Nanobody design against a bacterial DUF192 domain-containing protein

Target, a bacterial DUF192 domain-containing protein: MRMARAVHLKTGEVFADQVGVATTFYQRTRGLLGRSAVKNGEGLYIPRCKSIHTFFMRFPIDILFLDKDHGVTRMIPCLVPFRIAVGPWPTCSVLELQCGTLGEGRFDMGDTISFLP

Starting nanobody, numbered sequentially along the chain: QVQLVESGGGSVQAGGSLRLSCAASGKTFDIYAYGWFRQAPGKEREGVAALIVSSGSTYYADSVKGRFTVSLDNAKNTVYLQMNSLKPEDTALYYCAAVNLDDVDDKPLGGFKYWGQGTQVTVSA

Backbone model:
Amino acid sequence: MRMARAVHLKTGEVFADQVGVATTFYQRTRGLLGRSAVKNGEGLYIPRCKSIHTFFMRFPIDILFLDKDHGVTRMIPCLVPFRIAVGPWPTCSVLELQCGTLGEGRFDMGDTISFLP
Amino acid sequence: QVQLVESGGGSVQAGGSLRLSCAASGKTFDIYAYGWFRQAPGKEREGVAALIVSSGSTYYADSVKGRFTVSLDNAKNTVYLQMNSLKPEDTALYYCAAVNLDDVDDKPLGGFKYWGQGTQVTVSA
Repeated sequence: MRMARAVHLKTGEVFADQVGVATTFYQRTRGLLGRSAVKNGEGLYIPRCKSIHTFFMRFPIDILFLDKDHGVTRMIPCLVPFRIAVGPWPTCSVLELQCGTLGEGRFDMGDTISFLP
Repeated sequence: QVQLVESGGGSVQAGGSLRLSCAASGKTFDIYAYGWFRQAPGKEREGVAALIVSSGSTYYADSVKGRFTVSLDNAKNTVYLQMNSLKPEDTALYYCAAVNLDDVDDKPLGGFKYWGQGTQVTVSA
């Protein structure tokens, strides 16, 4: 799986340095399912995705819904298992992160996320 | 405004099979997903299987994968759980649950809101 670093463009901060890029049908469908944890700095970027569910997840996760320019359209801190969430228009991708990565006040709506190799 | 009624529970020897049914009534056309959950005495309730209505996609707990099958008869609004190769550790009260589309808003708050009364499954060694 190709890996990337997620950067909060406004601050220059690398807030997740081991972000998997889910490009295959299997990777996009499986997501983080089957894992026992998401480590600090880990994440999963799912392109062409407007909604997610946490059915059978074993831990909560932080979610960023992103538009085509990777601007934040919705933030969901610590989404618990067995939930569904839908990104508002114009969401077209999702970034899943360790619960707690979003923090209190760390990100604002519309902030741009940059992905670097 | 969705009512769920489970049936089909009972006692069976290890290696046996049971089929649980869950009849849904009320405003069923908006249901996003059905789920099966179970709770053994002294343990927390755990998810067993789920089915997304629009796609037919199914999901299973690792402990039951390959042995249990969830299915939906949409014309009858009835969800089934076929349980094969049953083990004593499958003994539990089994619940049917549903999540409705109108429970999803601008916040991430779609969860299993409607629950049945439960049906007991007992698997003896």

All structures and outcomes described here were computed, and none was measured in an experiment.

The first variant, Y59K/L109W, was predicted to improve binding. In CDR2, Y59 had lain against target L33, H53 and F56. Lysine kept those neighbours and exchanged a hydrogen bond to H53 for one to the backbone of target T29. In CDR3, L109 had only grazed target I84, whereas the broad tryptophan ring reached I76, L79 and A85. Covering that hydrophobic patch may have helped, although the two replacements were not tested separately. Both entered the baseline, the best design so far.

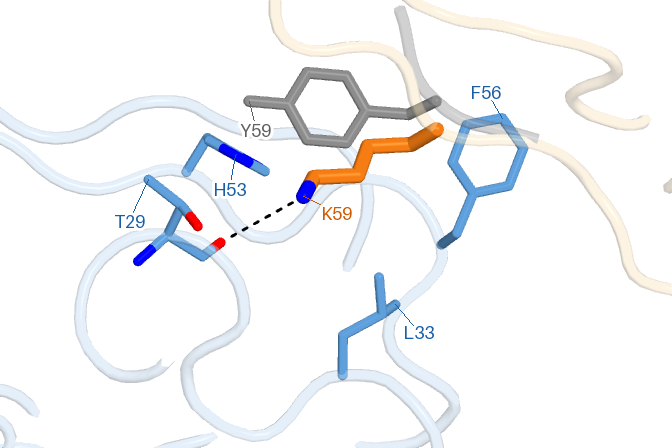
Y59K beside target T29, L33, H53 and F56, with the old side chain gray, the new one orange and target residues blue. In every panel, a dashed line is a polar contact in that particular model; only those that persist from model to model count as bonds in the text.

V99Q/L101K/G111W scored far below the baseline. Among these CDR3 residues, V99 had rested on target I84, while L101 had brushed I84 and V86, and G111 had brushed F82 and R83. The model could not place the variant reliably, so its new contacts were unknown. Polar groups beside hydrophobic residues, or a large ring in place of glycine, could each have been costly.

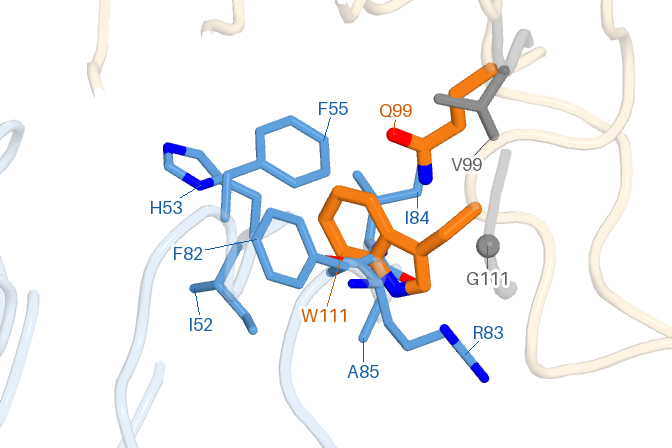
G111W and V99Q overlaid on the earlier pose, near target F55, F82, R83 and I84.

With V99W/V104F, the nanobody was expected to be a much weaker binder. Both CDR3 valines had touched target I84, and V104 had also met V86. No dependable binding arrangement emerged with the aromatic residues. The replacements were still hydrophobic, which suggested that size or shape was the difficulty at one or both sites.

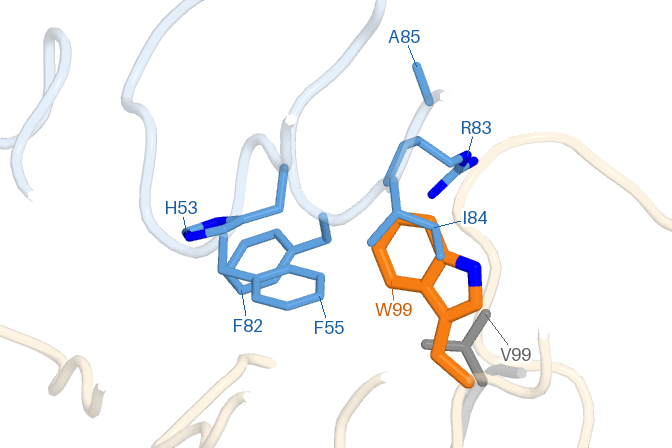
V99W overlaid on the earlier pose, near target F55, F82 and I84.

A50L/F112M came out far behind in the prediction. A50 in CDR2 and F112 in CDR3 had both contacted target F55, and the variant's position on the target was uncertain. Leucine may have crowded that ring, or flexible methionine may have been a poor substitute for an aromatic partner.

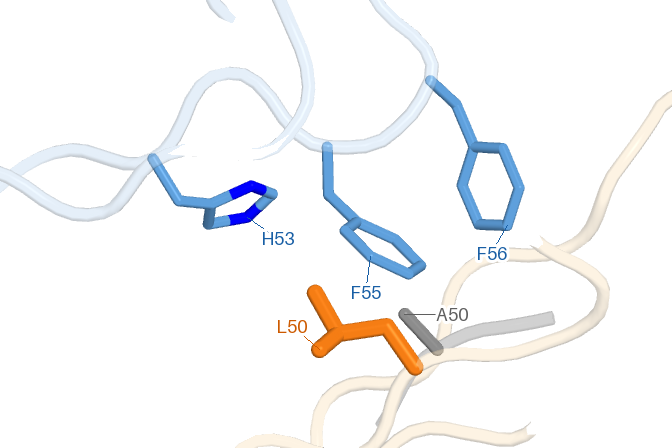
A50L with target H53, F55 and F56.

The single replacement P108R was predicted to weaken binding sharply. This CDR3 proline had sat against target R74 and I76, and its backbone had formed a hydrogen bond with that of V86. The arginine variant gave no trustworthy complex. Proline restricts the backbone and may have held the loop in shape, while arginine would also have brought a positive charge close to target R74.

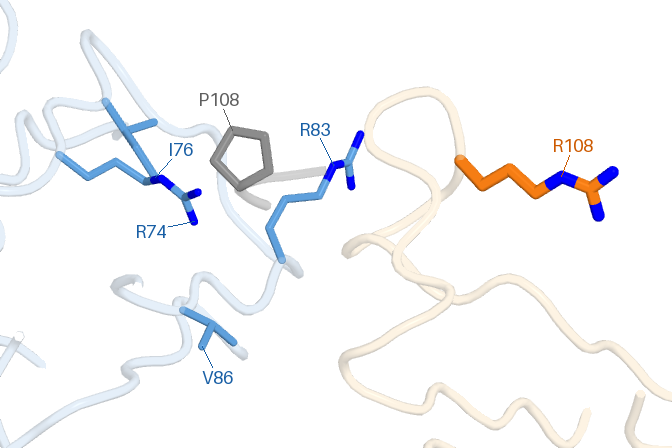
P108R overlaid on the earlier pose, with target R74, I76, R83 and V86.

Y32L/A50G was predicted to impair binding severely. Y32 in CDR1 had spanned target F55 and I84, and A50 had also touched F55. The model did not settle on a placement for this variant. Both replacements made side chains smaller, so lost hydrophobic cover around F55 was a plausible cause.

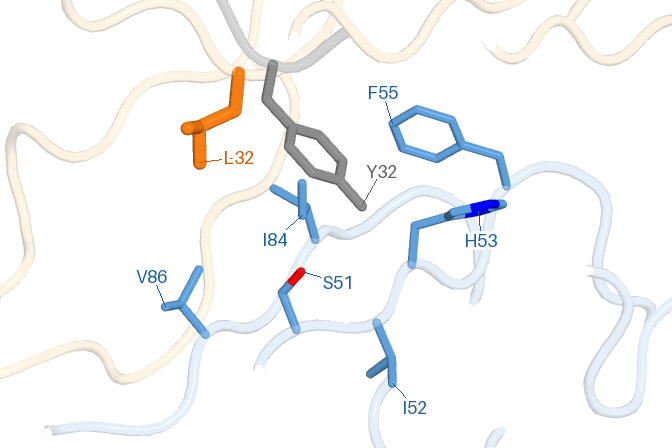
Y32L with target H53, F55, I84 and V86.

A50V/K59F, both in CDR2, came out ahead in the prediction and was carried forward. Valine extended position 50 from target F55 alone to F55 and F56. Phenylalanine gave up the lysine's hydrogen bond to T29, but kept L33, H53 and F56 and added R30. In CDR3, L101 picked up target V86, while P108 lost its side-chain contacts with R74 and I76, and W109 lost L79. A closer hydrophobic fit around the target's adjacent phenylalanines may have outweighed those losses.

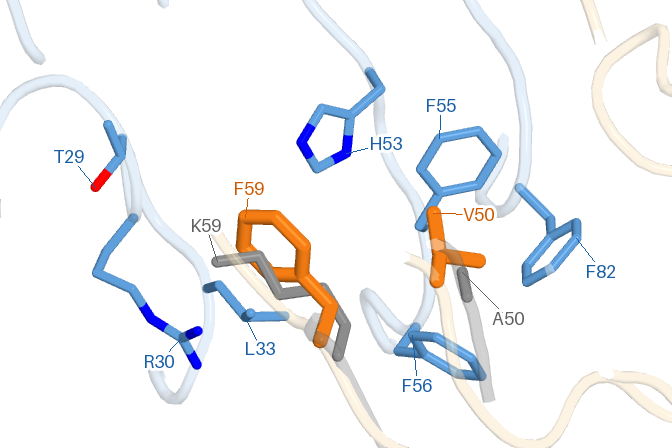
K59F and A50V with target R30, L33, H53, F55 and F56.

I52L/F59W scored below the new baseline. Binder I52 in CDR2 had touched target H53 and F55, but leucine reached only F55. Despite its size, W59 kept H53 and F56 while losing R30 and L33. The CDR3 contacts that had shifted in the preceding variant switched back. Poorer fit along CDR2 was a possible explanation, with neither replacement singled out by this variant.

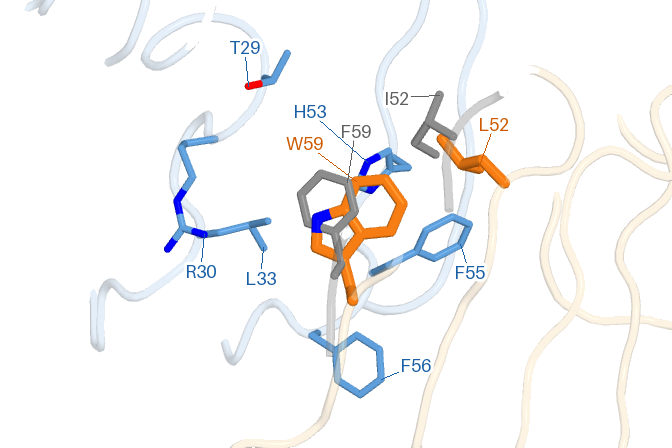
F59W and I52L with target R30, L33, H53, F55 and F56.

The CDR3 variant D106T/G110A/G111T was predicted to strengthen binding and became the baseline. G111 had made no lasting contact, whereas threonine formed hydrogen bonds with target R83 and the backbone of F82, and also lay against R83. With alanine at 110, the backbone hydrogen bond moved from target F82 to I84. Position 106 had no stable target contact before or after. P108 regained I76, and W109 regained L79 and added R83. A small hydroxyl-bearing residue appeared to suit this edge of the target, and removing glycines may have stiffened the loop, but the individual contributions were unresolved.

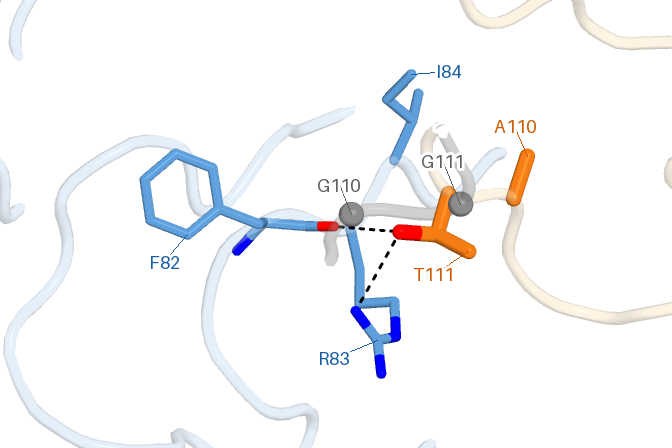
G110A and G111T with target F82, R83 and I84, the old binder overlaid on the new pose.

V50F/F59Y fell far below the baseline in the prediction. Y59 kept target L33, H53 and F56 and added hydrogen bonds to H53 and the T29 backbone. F50 kept F55 and F56 and reached F82 as well. However, framework residue F37 lost its contact with F82, and Y32 lost F55. The larger ring at 50 may have displaced its neighbours. Whichever replacement was responsible, the added hydrogen bonds did not ensure a better result.

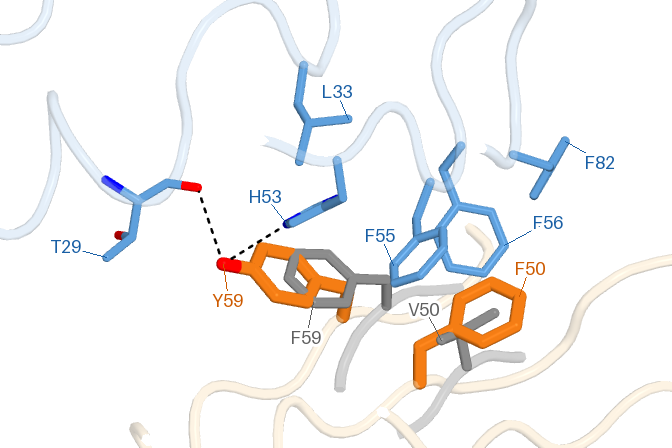
F59Y and V50F with target T29, L33, H53, F55, F56 and F82.

V99I was expected to make a stronger binder and was kept. Valine had touched only target I84, while isoleucine, one carbon larger, bridged I84 and F55. Binder F59 gained F55 and lost L33, and Y32 and A33 in CDR1 lost F55. The site seemed to have room for a modest hydrophobic extension, a reading consistent with the earlier variants containing polar glutamine or bulky tryptophan there.

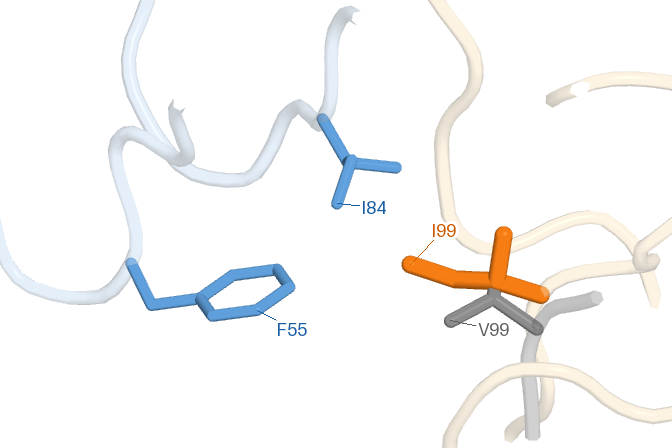
V99I with target F55 and I84.

For I52T/D105L, the model predicted a large loss of binding. Binder I52 had leaned on target F55, while D105 in CDR3 had no persistent target contact. The variant could not be positioned with confidence. Threonine is branched like isoleucine but smaller and more polar, so it may have covered F55 less well. The replacement at 105 could also have contributed.

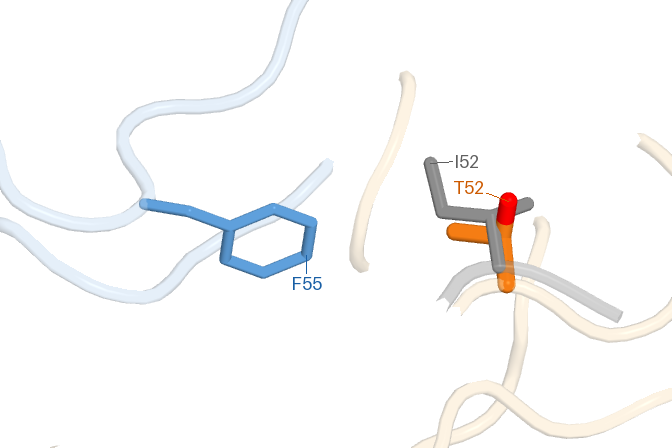
I52T overlaid on the earlier pose, with target F55.

D105L/K113A was predicted to impair binding. Neither CDR3 position held a steady contact with the target, before or after. Elsewhere, V104 gained target V86, and P108 and W109 gained I76, but Y32 lost I84 and T111 lost its hydrogen bond to the F82 backbone. Removing these charges may have altered the loop's position indirectly.

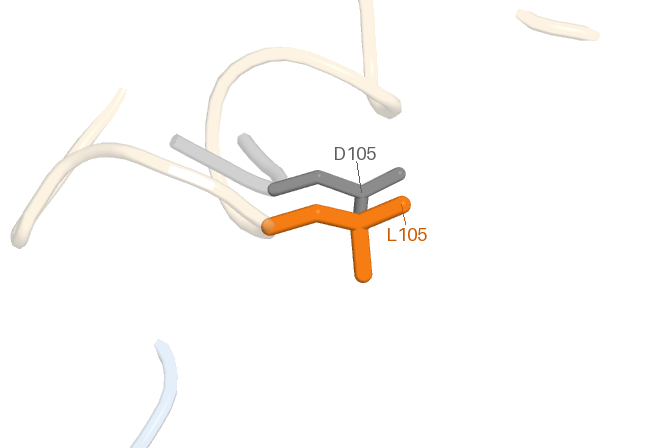
D105L, with no target residue close enough to be drawn.

F59W on its own came out behind in the prediction. Phenylalanine had contacted target H53, F55 and F56. Tryptophan kept H53 and F56 but exchanged F55 for L33. This variant isolated a cost of the larger ring, perhaps because it fitted this aromatic cluster less well, and suggested that W59 had also contributed to the result for I52L/F59W.

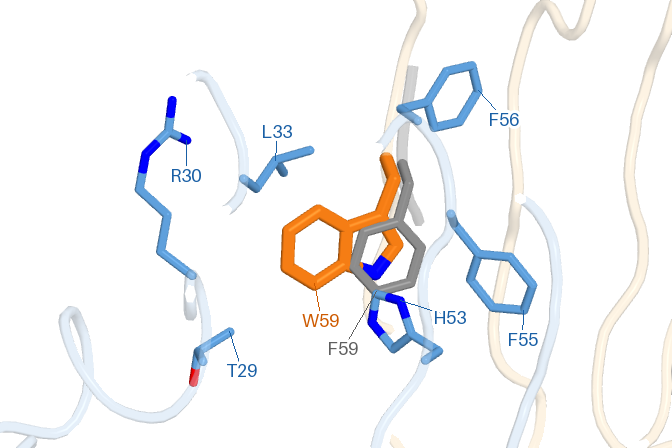
F59W with target L33, H53, F55 and F56.

D105L alone was predicted to weaken binding. Neither aspartate nor leucine made a lasting contact with the target, so the contacts did not explain the result. It could account for the decline seen with D105L/K113A, and it was milder than that of I52T/D105L, which pointed to an additional cost from I52T.

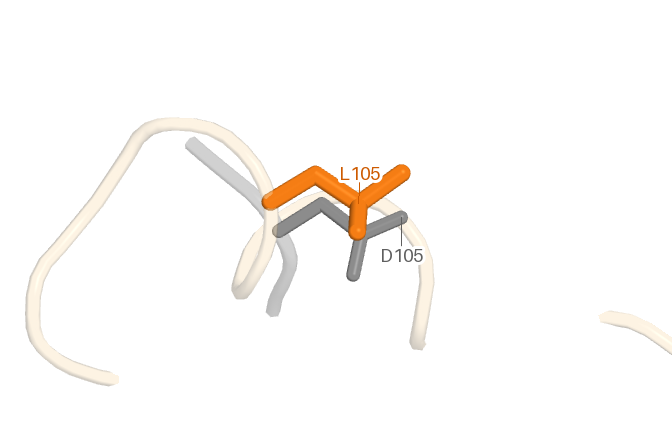
D105L, shown without target residues because none is near enough.

The best design overall was the baseline established by V99I. It carried A50V/Y59F/V99I/D106T/L109W/G110A/G111T, had a confidently modelled interface and was expected to be a much stronger binder than the starting nanobody.

Final sequence: QVQLVESGGGSVQAGGSLRLSCAASGKTFDIYAYGWFRQAPGKEREGVAVLIVSSGSTFYADSVKGRFTVSLDNAKNTVYLQMNSLKPEDTALYYCAAINLDDVDTKPWATFKYWGQGTQVTVSA

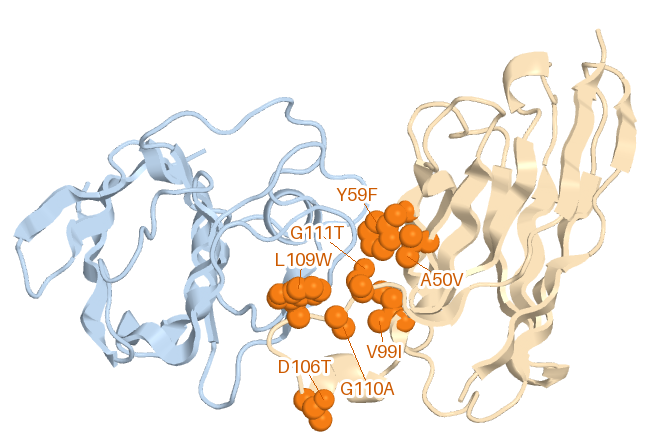
The final complex, with the target pale blue, the binder pale orange and side chains that differ from the start as orange spheres.

Overall, the predictions favored closely fitted hydrophobic cover for the target's loop residues F55, F56 and F82 and the strand residue I84. Binder V50, I52, F59, I99 and F112 surrounded F55, with V50, F59 and A61 covering F56, F37 and F112 meeting F82, and Y32 and I99 meeting I84. The preferred side chains were branched and aliphatic at 50, 52 and 99, and aromatic at 32, 59 and 112. Along target residues 82 to 85, the favored design used A110 for backbone pairing, a small polar T111 for hydrogen bonds, and a large W109 against L79, R83 and A85. Of these choices, only isoleucine at 99 was shown to be a predicted gain by itself.

The predictions argued most directly against arginine in place of P108, tryptophan in place of F59, and leucine in place of D105, even though 105 lay off the interface. Evidence from combined replacements also disfavored glycine, leucine or phenylalanine at 50, leucine or threonine at 52, glutamine or tryptophan at 99, and loss of the rings at 32 and 112. Around F55, the model preferred small increases in hydrophobic size to large ones.